# Substitutions in a minibinder against a Flexistipes archease domain-containing protein

The binder covers a surface of the Flexistipes archease domain-containing protein formed by a β-strand, the start of a neighbouring helix and the loops beside them. The strand and its loops carry several lysines, whereas the helix side is acidic. All structures and outcomes described here are computed predictions, and binding has not been measured.

Target sequence: MNDYEIIDTTADTGVNAKGSDLTDLCRNLLRGFYCIAFDKKAYVFNQVEYSNLKTLTFENPEDLIFSLLNEAVYLLYTKNSLIYPVSISGNEVKYSIFKNTEYIETEIKAATKHKLSVKKTGENFEAVVILDL

Starting binder, 73 residues: GEIYGGEPVKIQEIIYRMAEDKGEPASIEIFLYDADDDAEDAEPVAVLNFTFPSDADYEAFQEALEALIAAQQ

Modelled complex:
């Protein structure tokens, strides 16, 4: 499997991603999220701004994914802004917010708890998140 | 080490599933491997599945499990 893949079945739309750590996993989930939002085959973060970091507190990896992707929904559709996870320490993720320059093709209403899962093998992660379009 | 069926085991894979608002409870699958089998293609000797009636129980179990894995060396 690539770093992320789009889930697009009759019943579900979402992202299946992997990462070498939790930060990498979150970045790859967001790349899949933006692929869906912008209707693209691939997404690469560019022109990330690091001057104003925000912090989000989470209970565990599955809560992090749910919370961070729903923050991504809020930021994209109400502020025309992108989210980029910079680092994770303890139960906090630091992330940057910067202006979107892509055309938004698809409305994503939320990341859901439906089939939300995190597989941990040693230090490696794989996750599934289903999106409400 | 942990013991399963009288044999020492190690934990190498875990699947955490978040509770759904209208559906499945939170669950944890734990893949147990023979502690002495270091092969890359080793198969699990058992897969344990736990479901949790509350988020508090899930989180407490998850914390204890992660602590046990961290100590597993």
């Amino acid at each position: 499997m690539n770093d992320y893949e789009i889930i697009d079945t009759t019943a579900d739309t979402g992202v299946n991603a992997k990462g070498s750590d939790l930060t990498d996993l979150c970045r790859n989930l967001l790349r899949g999220f933006y692929c869906i939002a912008f209707d693209k085959k691939a997404y690469v973060f560019n022109q990330v701004e690091y001057s104003n970091l925000k912090t989000l507190t989470f209970e565990n990896p599955e809560d992090l994914i749910f919370s961070l992707l729903n923050e991504a929904v809020y930021l994209l559709y109400t502020k025309n802004s992108l989210i980029y996870p910079v680092s994770i320490s303890g139960n906090e993720v630091k992330y940057s917010i910067f202006k979107n320059t892509e055309y938004i093709e698809t409305e994503i209403k939320a990341a859901t708890k439906h089939k939300l899962s995190v597989k941990k093998t040693g230090e490696n992660f794989e996750a599934v998140v289903i999106l409400d379009l | 080490g942990e013991i399963y069926g009288g044999e020492p085991v190690k934990i190498q894979e875990i699947i955490y599933r978040m509770a759904e608002d209208k559906g499945e409870p939170a669950s944890i699958e734990i893949f147990l491997y023979d502690a002495d089998d270091d092969a890359e293609d080793a198969e699990p000797v058992a897969v344990l599945n736990f479901t949790f009636p509350s988020d508090a129980d899930y989180e407490a179990f998850q914390e204890a499990l992660e602590a046990l894995i961290a100590a597993q060396q």

In the starting model, the binder's first strand pairs with the target strand through backbone hydrogen bonds. The following loop reaches target Lys113 and His114, and the binder's first helix faces target Glu59, Asn60 and Glu62. Every substitution is in the binder. Each design is made from, and compared with, the best design so far, and its substitutions are carried forward only if it does better.

## Arg17 to Asn and Glu20 to Trp

Changing Arg17 to Asn and Glu20 to Trp gives a design that greatly underperforms the start in silico. Arg17 only grazes target Leu116 and Ser117, but Glu20 rests against target His114 and hydrogen bonds to it and to the backbone of target Lys115. A bulky indole is unlikely to reproduce these bonds, although the variant cannot be placed reliably enough to tell.

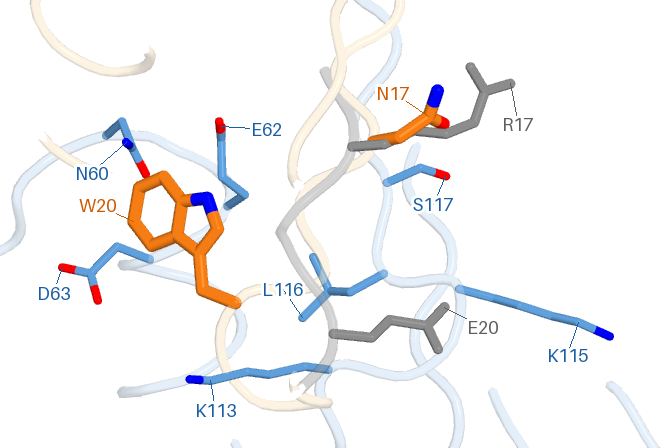
Glu20 to Trp and Arg17 to Asn, laid onto the earlier pose near target Lys113, Leu116 and Ser117, with old side chains gray, new ones orange and target residues blue. These views use one predicted model apiece and draw its polar contacts as dashes; the discussion ignores those that don't recur across predictions.

## Glu13 to Tyr and Met18 to Glu

With Glu13 to Tyr and Met18 to Glu, the binder underperforms by a wide margin in silico, and its placement becomes uncertain. Tyrosine cannot keep the salt bridge from Glu13 to target Lys119. Met18 nestles among target Glu62, Asp63, Phe66, Lys113 and Leu116, where glutamate would plausibly trade nonpolar packing for repulsion from two acids.

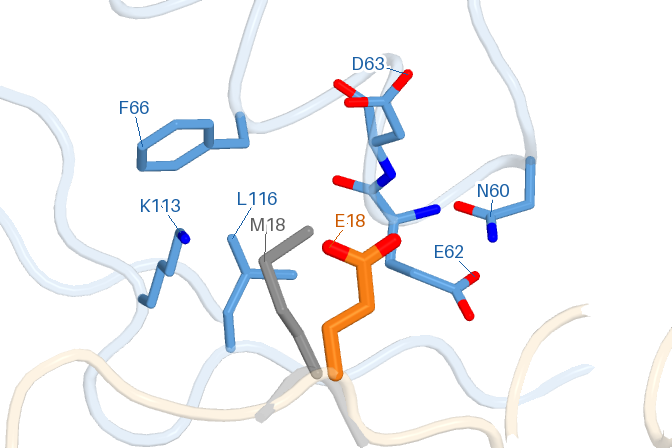
Met18 to Glu, laid onto the earlier pose among target Glu62, Asp63, Phe66 and Leu116.

## Glu13 to Thr, Glu20 to Asn and Tyr58 to Asn

The combination of Glu13 to Thr, Glu20 to Asn and Tyr58 to Asn underperforms severely in silico. The original residues form polar bonds with target Lys119, His114 and Glu62, respectively. Each replacement is shorter and may fail to reach its partner, but there is no dependable model of the complex to confirm this.

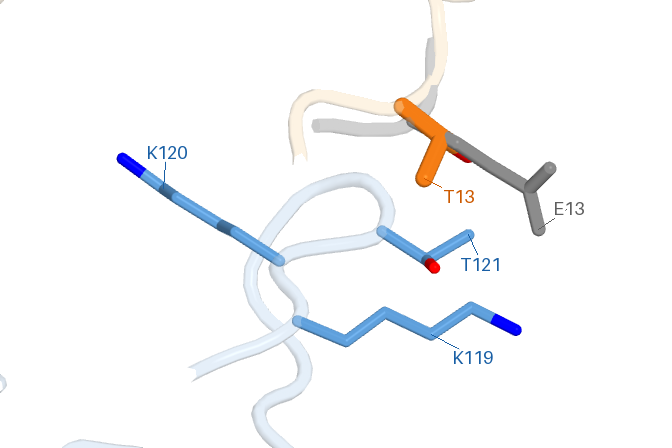
Glu13 to Thr, overlaid on the earlier pose beside target Lys119 and Thr121.

## Gln12 to Ile and Tyr58 to Ser

The design pairing Gln12 to Ile with Tyr58 to Ser strongly underperforms in silico and finds no well-defined position. Gln12 bonds to target Gly122 through its backbone, which isoleucine could in principle also do. Tyr58 lies against target Glu62 and hydrogen bonds to it, so the much smaller serine is the likelier cause, though it is not tested alone.

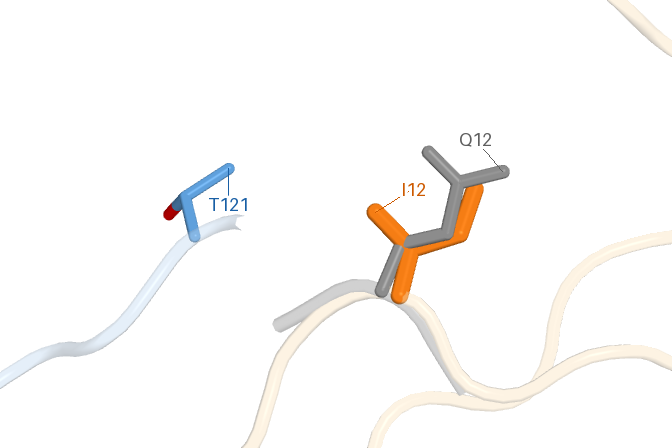
Gln12 to Ile, laid onto the earlier pose near target Thr121.

## Glu13 to Asp, Ala19 to Met and Glu20 to Asp

In silico, a binder with Glu13 to Asp, Ala19 to Met and Glu20 to Asp underperforms the start. Asp13 hydrogen bonds to target Thr121 and touches target Lys119 without a salt bridge. Met19, like alanine, only brushes target Lys113, while Asp20 leaves target His114 and Lys115 for that lysine.

Despite some new packing elsewhere, binder Met18 loses its contact with target Phe66 and its backbone bond to target Leu116, and binder Asp21 loses its salt bridge to target Lys113. Preserving charge does not guarantee preserving contacts.

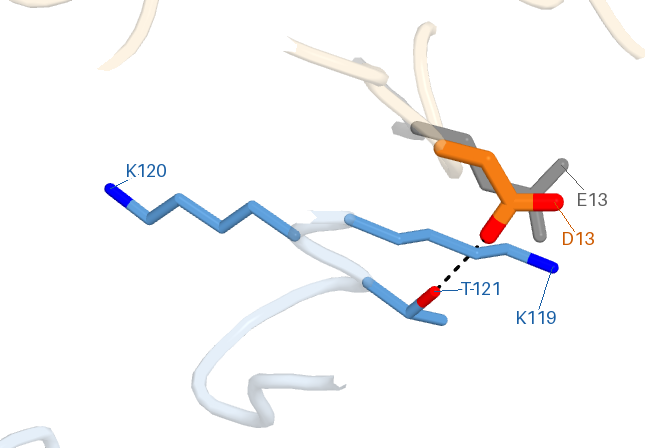
Glu13 to Asp beside target Lys119, Lys120 and Thr121.

## Glu13 to Arg, Ile14 to Val and Gln62 to Ala

Introducing Glu13 to Arg, Ile14 to Val and Gln62 to Ala makes the binder underperform heavily in silico. It adopts a different pose, with Arg13 bonding to target Gln47 and Val14 meeting target Val48 and Tyr50. The original site may be disfavored because arginine would face the positive target Lys119, and alanine cannot make the hydrogen bonds from binder Gln62 to target Asn60 and Glu62.

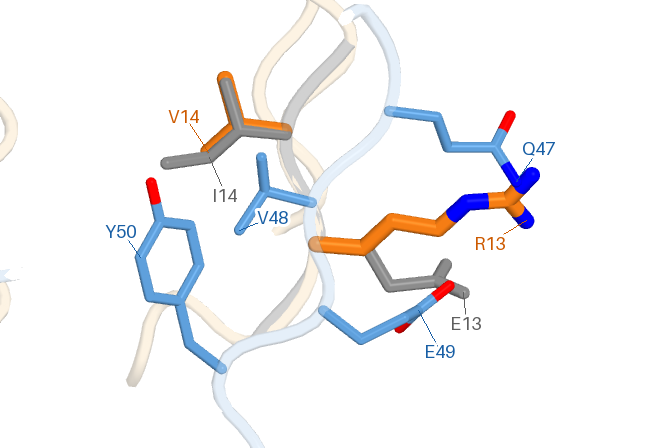
Glu13 to Arg and Ile14 to Val near target Gln47, Val48 and Tyr50, with the old binder laid onto the new pose.

## Glu59 to Ile

The single substitution Glu59 to Ile outperforms the start in silico and gives the new best design so far. The binder's Glu59 sits close to the target's own Glu59, putting two negative charges together. Isoleucine packs against that target residue instead. Relief of repulsion probably explains the gain, which comes even though binder Glu13 loses touch with target Thr121.

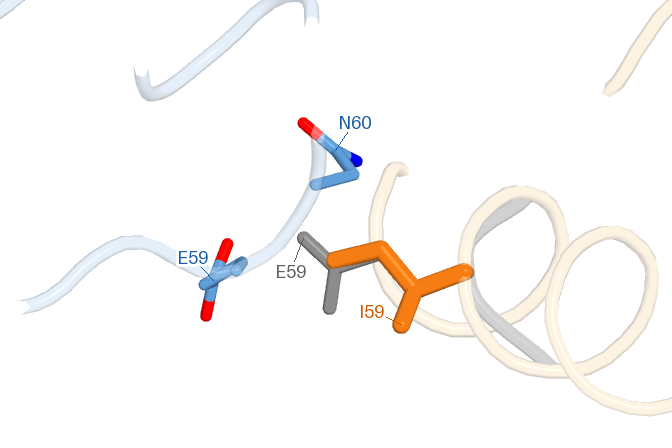
Binder Glu59 to Ile beside target Glu59 and Asn60.

## Arg17 to Asn

Made alone on the Ile59 design, Arg17 to Asn underperforms in silico. Both side chains merely skim target Leu116 and Ser117, so the contacts do not explain the result. Asparagine's low preference for β-strands is one possibility.

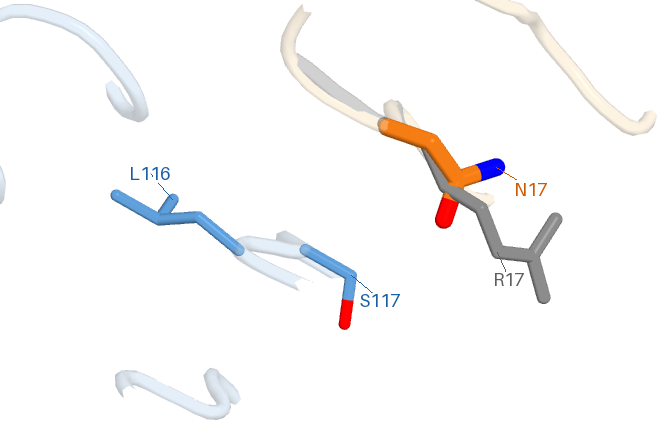
Arg17 to Asn near target Leu116 and Ser117.

## Glu13 to Leu and Tyr58 to Phe

Glu13 to Leu together with Tyr58 to Phe greatly underperforms in silico, leaving no trustworthy pose. Leucine lacks the carboxylate that pairs with target Lys119, and phenylalanine lacks the hydroxyl for bonding to target Glu62. Similar bulk without the polar group appears insufficient at one or both positions.

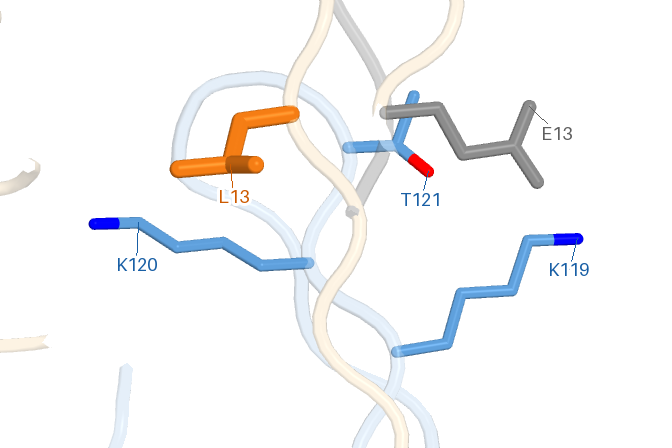
Glu13 to Leu, overlaid on the earlier pose near target Lys119 and Thr121.

## Glu20 to Arg

With Glu20 to Arg, the binder underperforms the best design so far in silico. The hydrogen bonds to target His114 and Lys115 disappear, and arginine hardly reaches target Lys113. Binder Asp21 also loses its salt bridge to that lysine, and binder Met18 parts from target Phe66. A positive side chain seems poorly suited to this lysine-bearing loop.

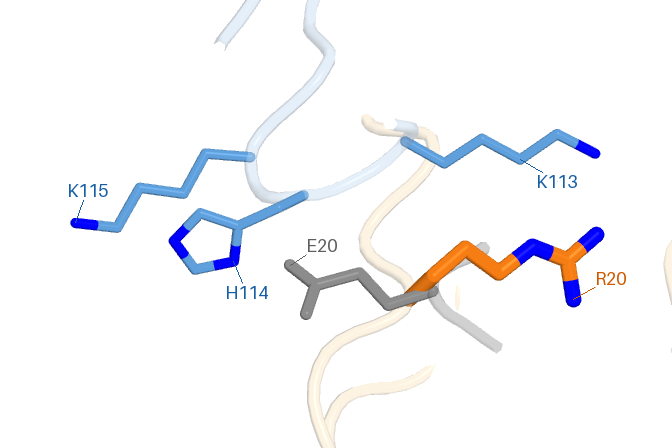
Glu20 to Arg beside target Lys113, His114 and Lys115.

## Glu20 to Asp, Ile59 to Lys and Glu63 to Lys

The combination of Glu20 to Asp, Ile59 to Lys and Glu63 to Lys outperforms the Ile59 design in silico, and all three are carried forward. Lys59 keeps the packing against target Glu59 and adds a salt bridge, turning the original repulsion into attraction. Lys63 makes no consistent contact with the target.

Asp20 again exchanges bonds to target His114 and Lys115 for contact with target Lys113, and binder Asp21 loses its salt bridge. Lys59 is the most plausible source of the gain, but this design does not isolate it.

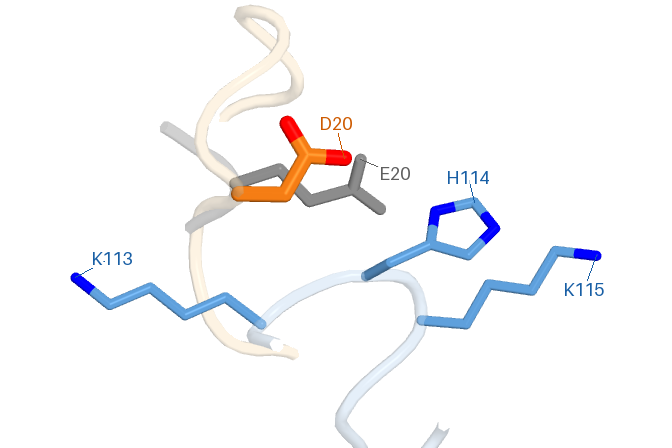
Glu20 to Asp beside target Lys113, His114 and Lys115.

## Gln12 to Arg and Ile14 to Val

Adding Gln12 to Arg and Ile14 to Val yields a binder that outperforms its parent in silico and becomes the best design so far. Arg12 gives up the backbone bond to target Gly122 and touches the target only lightly. Val14, β-branched like isoleucine, retains the backbone bond to target Lys120. No new contact accounts for the improvement.

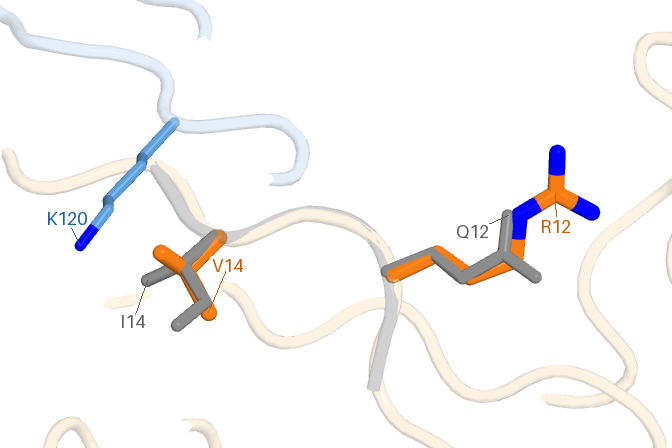
Ile14 to Val and Gln12 to Arg near target Lys120.

## Glu13 to Arg, Ile15 to Asn and Gln62 to Ala

A design carrying Glu13 to Arg, Ile15 to Asn and Gln62 to Ala underperforms by a large margin in silico. The binder relocates, with Arg13 against target Glu49 and Asn15 near target Asn46 and Gln47. Packing around target Lys119 and hydrogen bonds to target Asn60 and Glu62 are lost. Both relocated designs share Arg13 and Ala62, which implicates one or both.

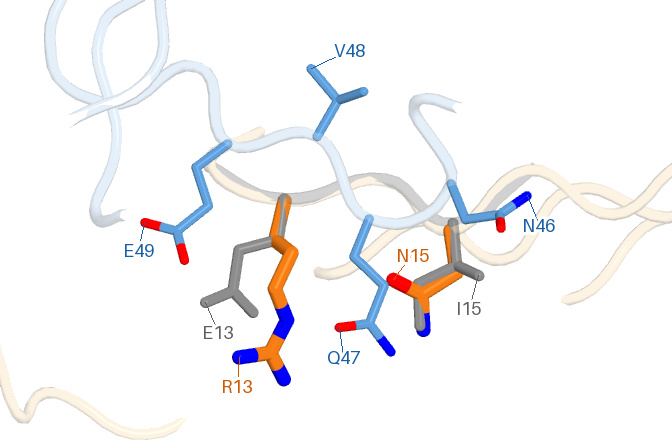
Glu13 to Arg and Ile15 to Asn near target Asn46, Gln47 and Glu49, with the old binder laid onto the new pose.

## Glu13 to Val and Tyr16 to Gln

In silico, Glu13 to Val with Tyr16 to Gln underperforms severely, and no reliable arrangement emerges. Glu13 lies against target Lys119 and Thr121, while Tyr16 shares a backbone bond with target Val118. Valine removes a complementary charge, and glutamine may support the strand less well than tyrosine.

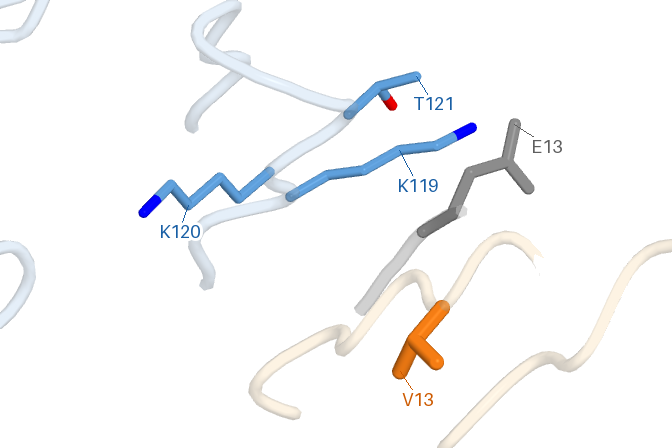
Glu13 to Val, laid onto the earlier pose beside target Lys119 and Thr121.

## Ile15 to Val

Ile15 to Val roughly matches the best design so far in silico and is not adopted. Both β-branched side chains rest against target Lys119, suggesting that isoleucine's extra carbon contributes little.

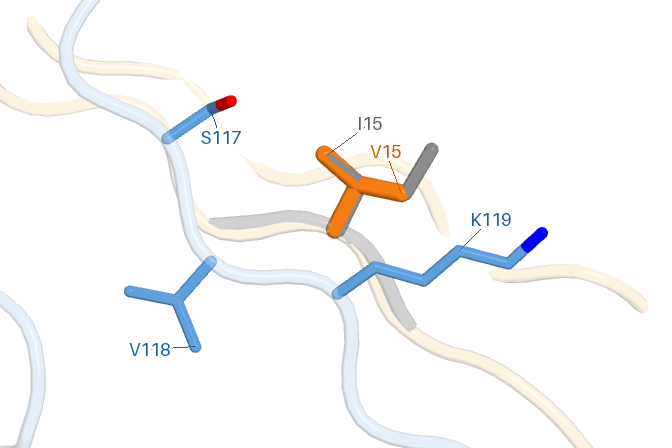
Ile15 to Val beside target Ser117, Val118 and Lys119.

## Val14 to Ile, Tyr58 to Phe and Gln62 to Arg

With Val14 to Ile, Tyr58 to Phe and Gln62 to Arg, the design underperforms in silico. Ile14 keeps the backbone bond to target Lys120, but Phe58 loses the hydrogen bond and most of the contact with target Glu62. Binder Arg62 forms a salt bridge to that glutamate while dropping the hydrogen bond to target Asn60.

Binder residues 16 to 18 gain some packing, yet salt bridges from binder Lys59 to target Asp63 and from binder Glu66 to target Lys120 vanish. These losses may outweigh the new charge pair.

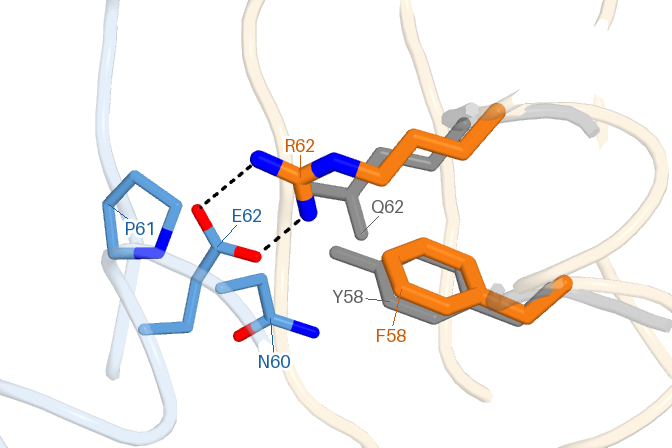
Gln62 to Arg and Tyr58 to Phe beside target Asn60, Pro61 and Glu62.

## The overall best design and the target's preferences

The best design carries Gln12 to Arg, Ile14 to Val, Glu20 to Asp, Glu59 to Lys and Glu63 to Lys. It far outperforms the start in silico, and its interface is predicted with confidence.

Final sequence: GEIYGGEPVKIREVIYRMADDKGEPASIEIFLYDADDDAEDAEPVAVLNFTFPSDADYKAFQKALEALIAAQQ

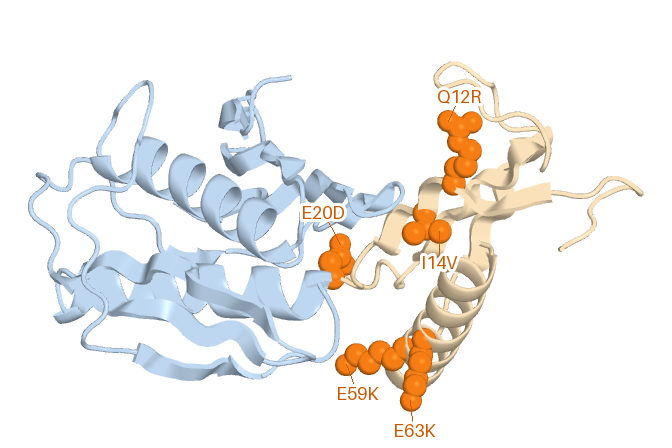
The whole final complex, with the target pale blue, the binder pale orange and side chains that differ from the start as orange spheres.

The predictions favor a binder strand whose positions 14 and 16 pair with the backbone of target Lys120 and Val118. Beside target Lys119, they favor isoleucine or valine at binder position 15 and glutamate at 13. Every design replacing Glu13 fares worse, although none changes it alone. In the binder loop, they favor methionine at 18, between the target's helix and Leu116, and an acidic residue at 20.

On the binder helix, the favored arrangement has Tyr58 and Gln62 hydrogen bonding around target Glu62, Glu66 pairing with target Lys120, and a nonpolar or positive residue at 59. The predictions argue against an acid at 59, arginine at 20 and asparagine at 17. Less directly, since the evidence comes from combined substitutions, they also argue against an acid at 18 and against losing the hydrogen bonds at 58 and 62.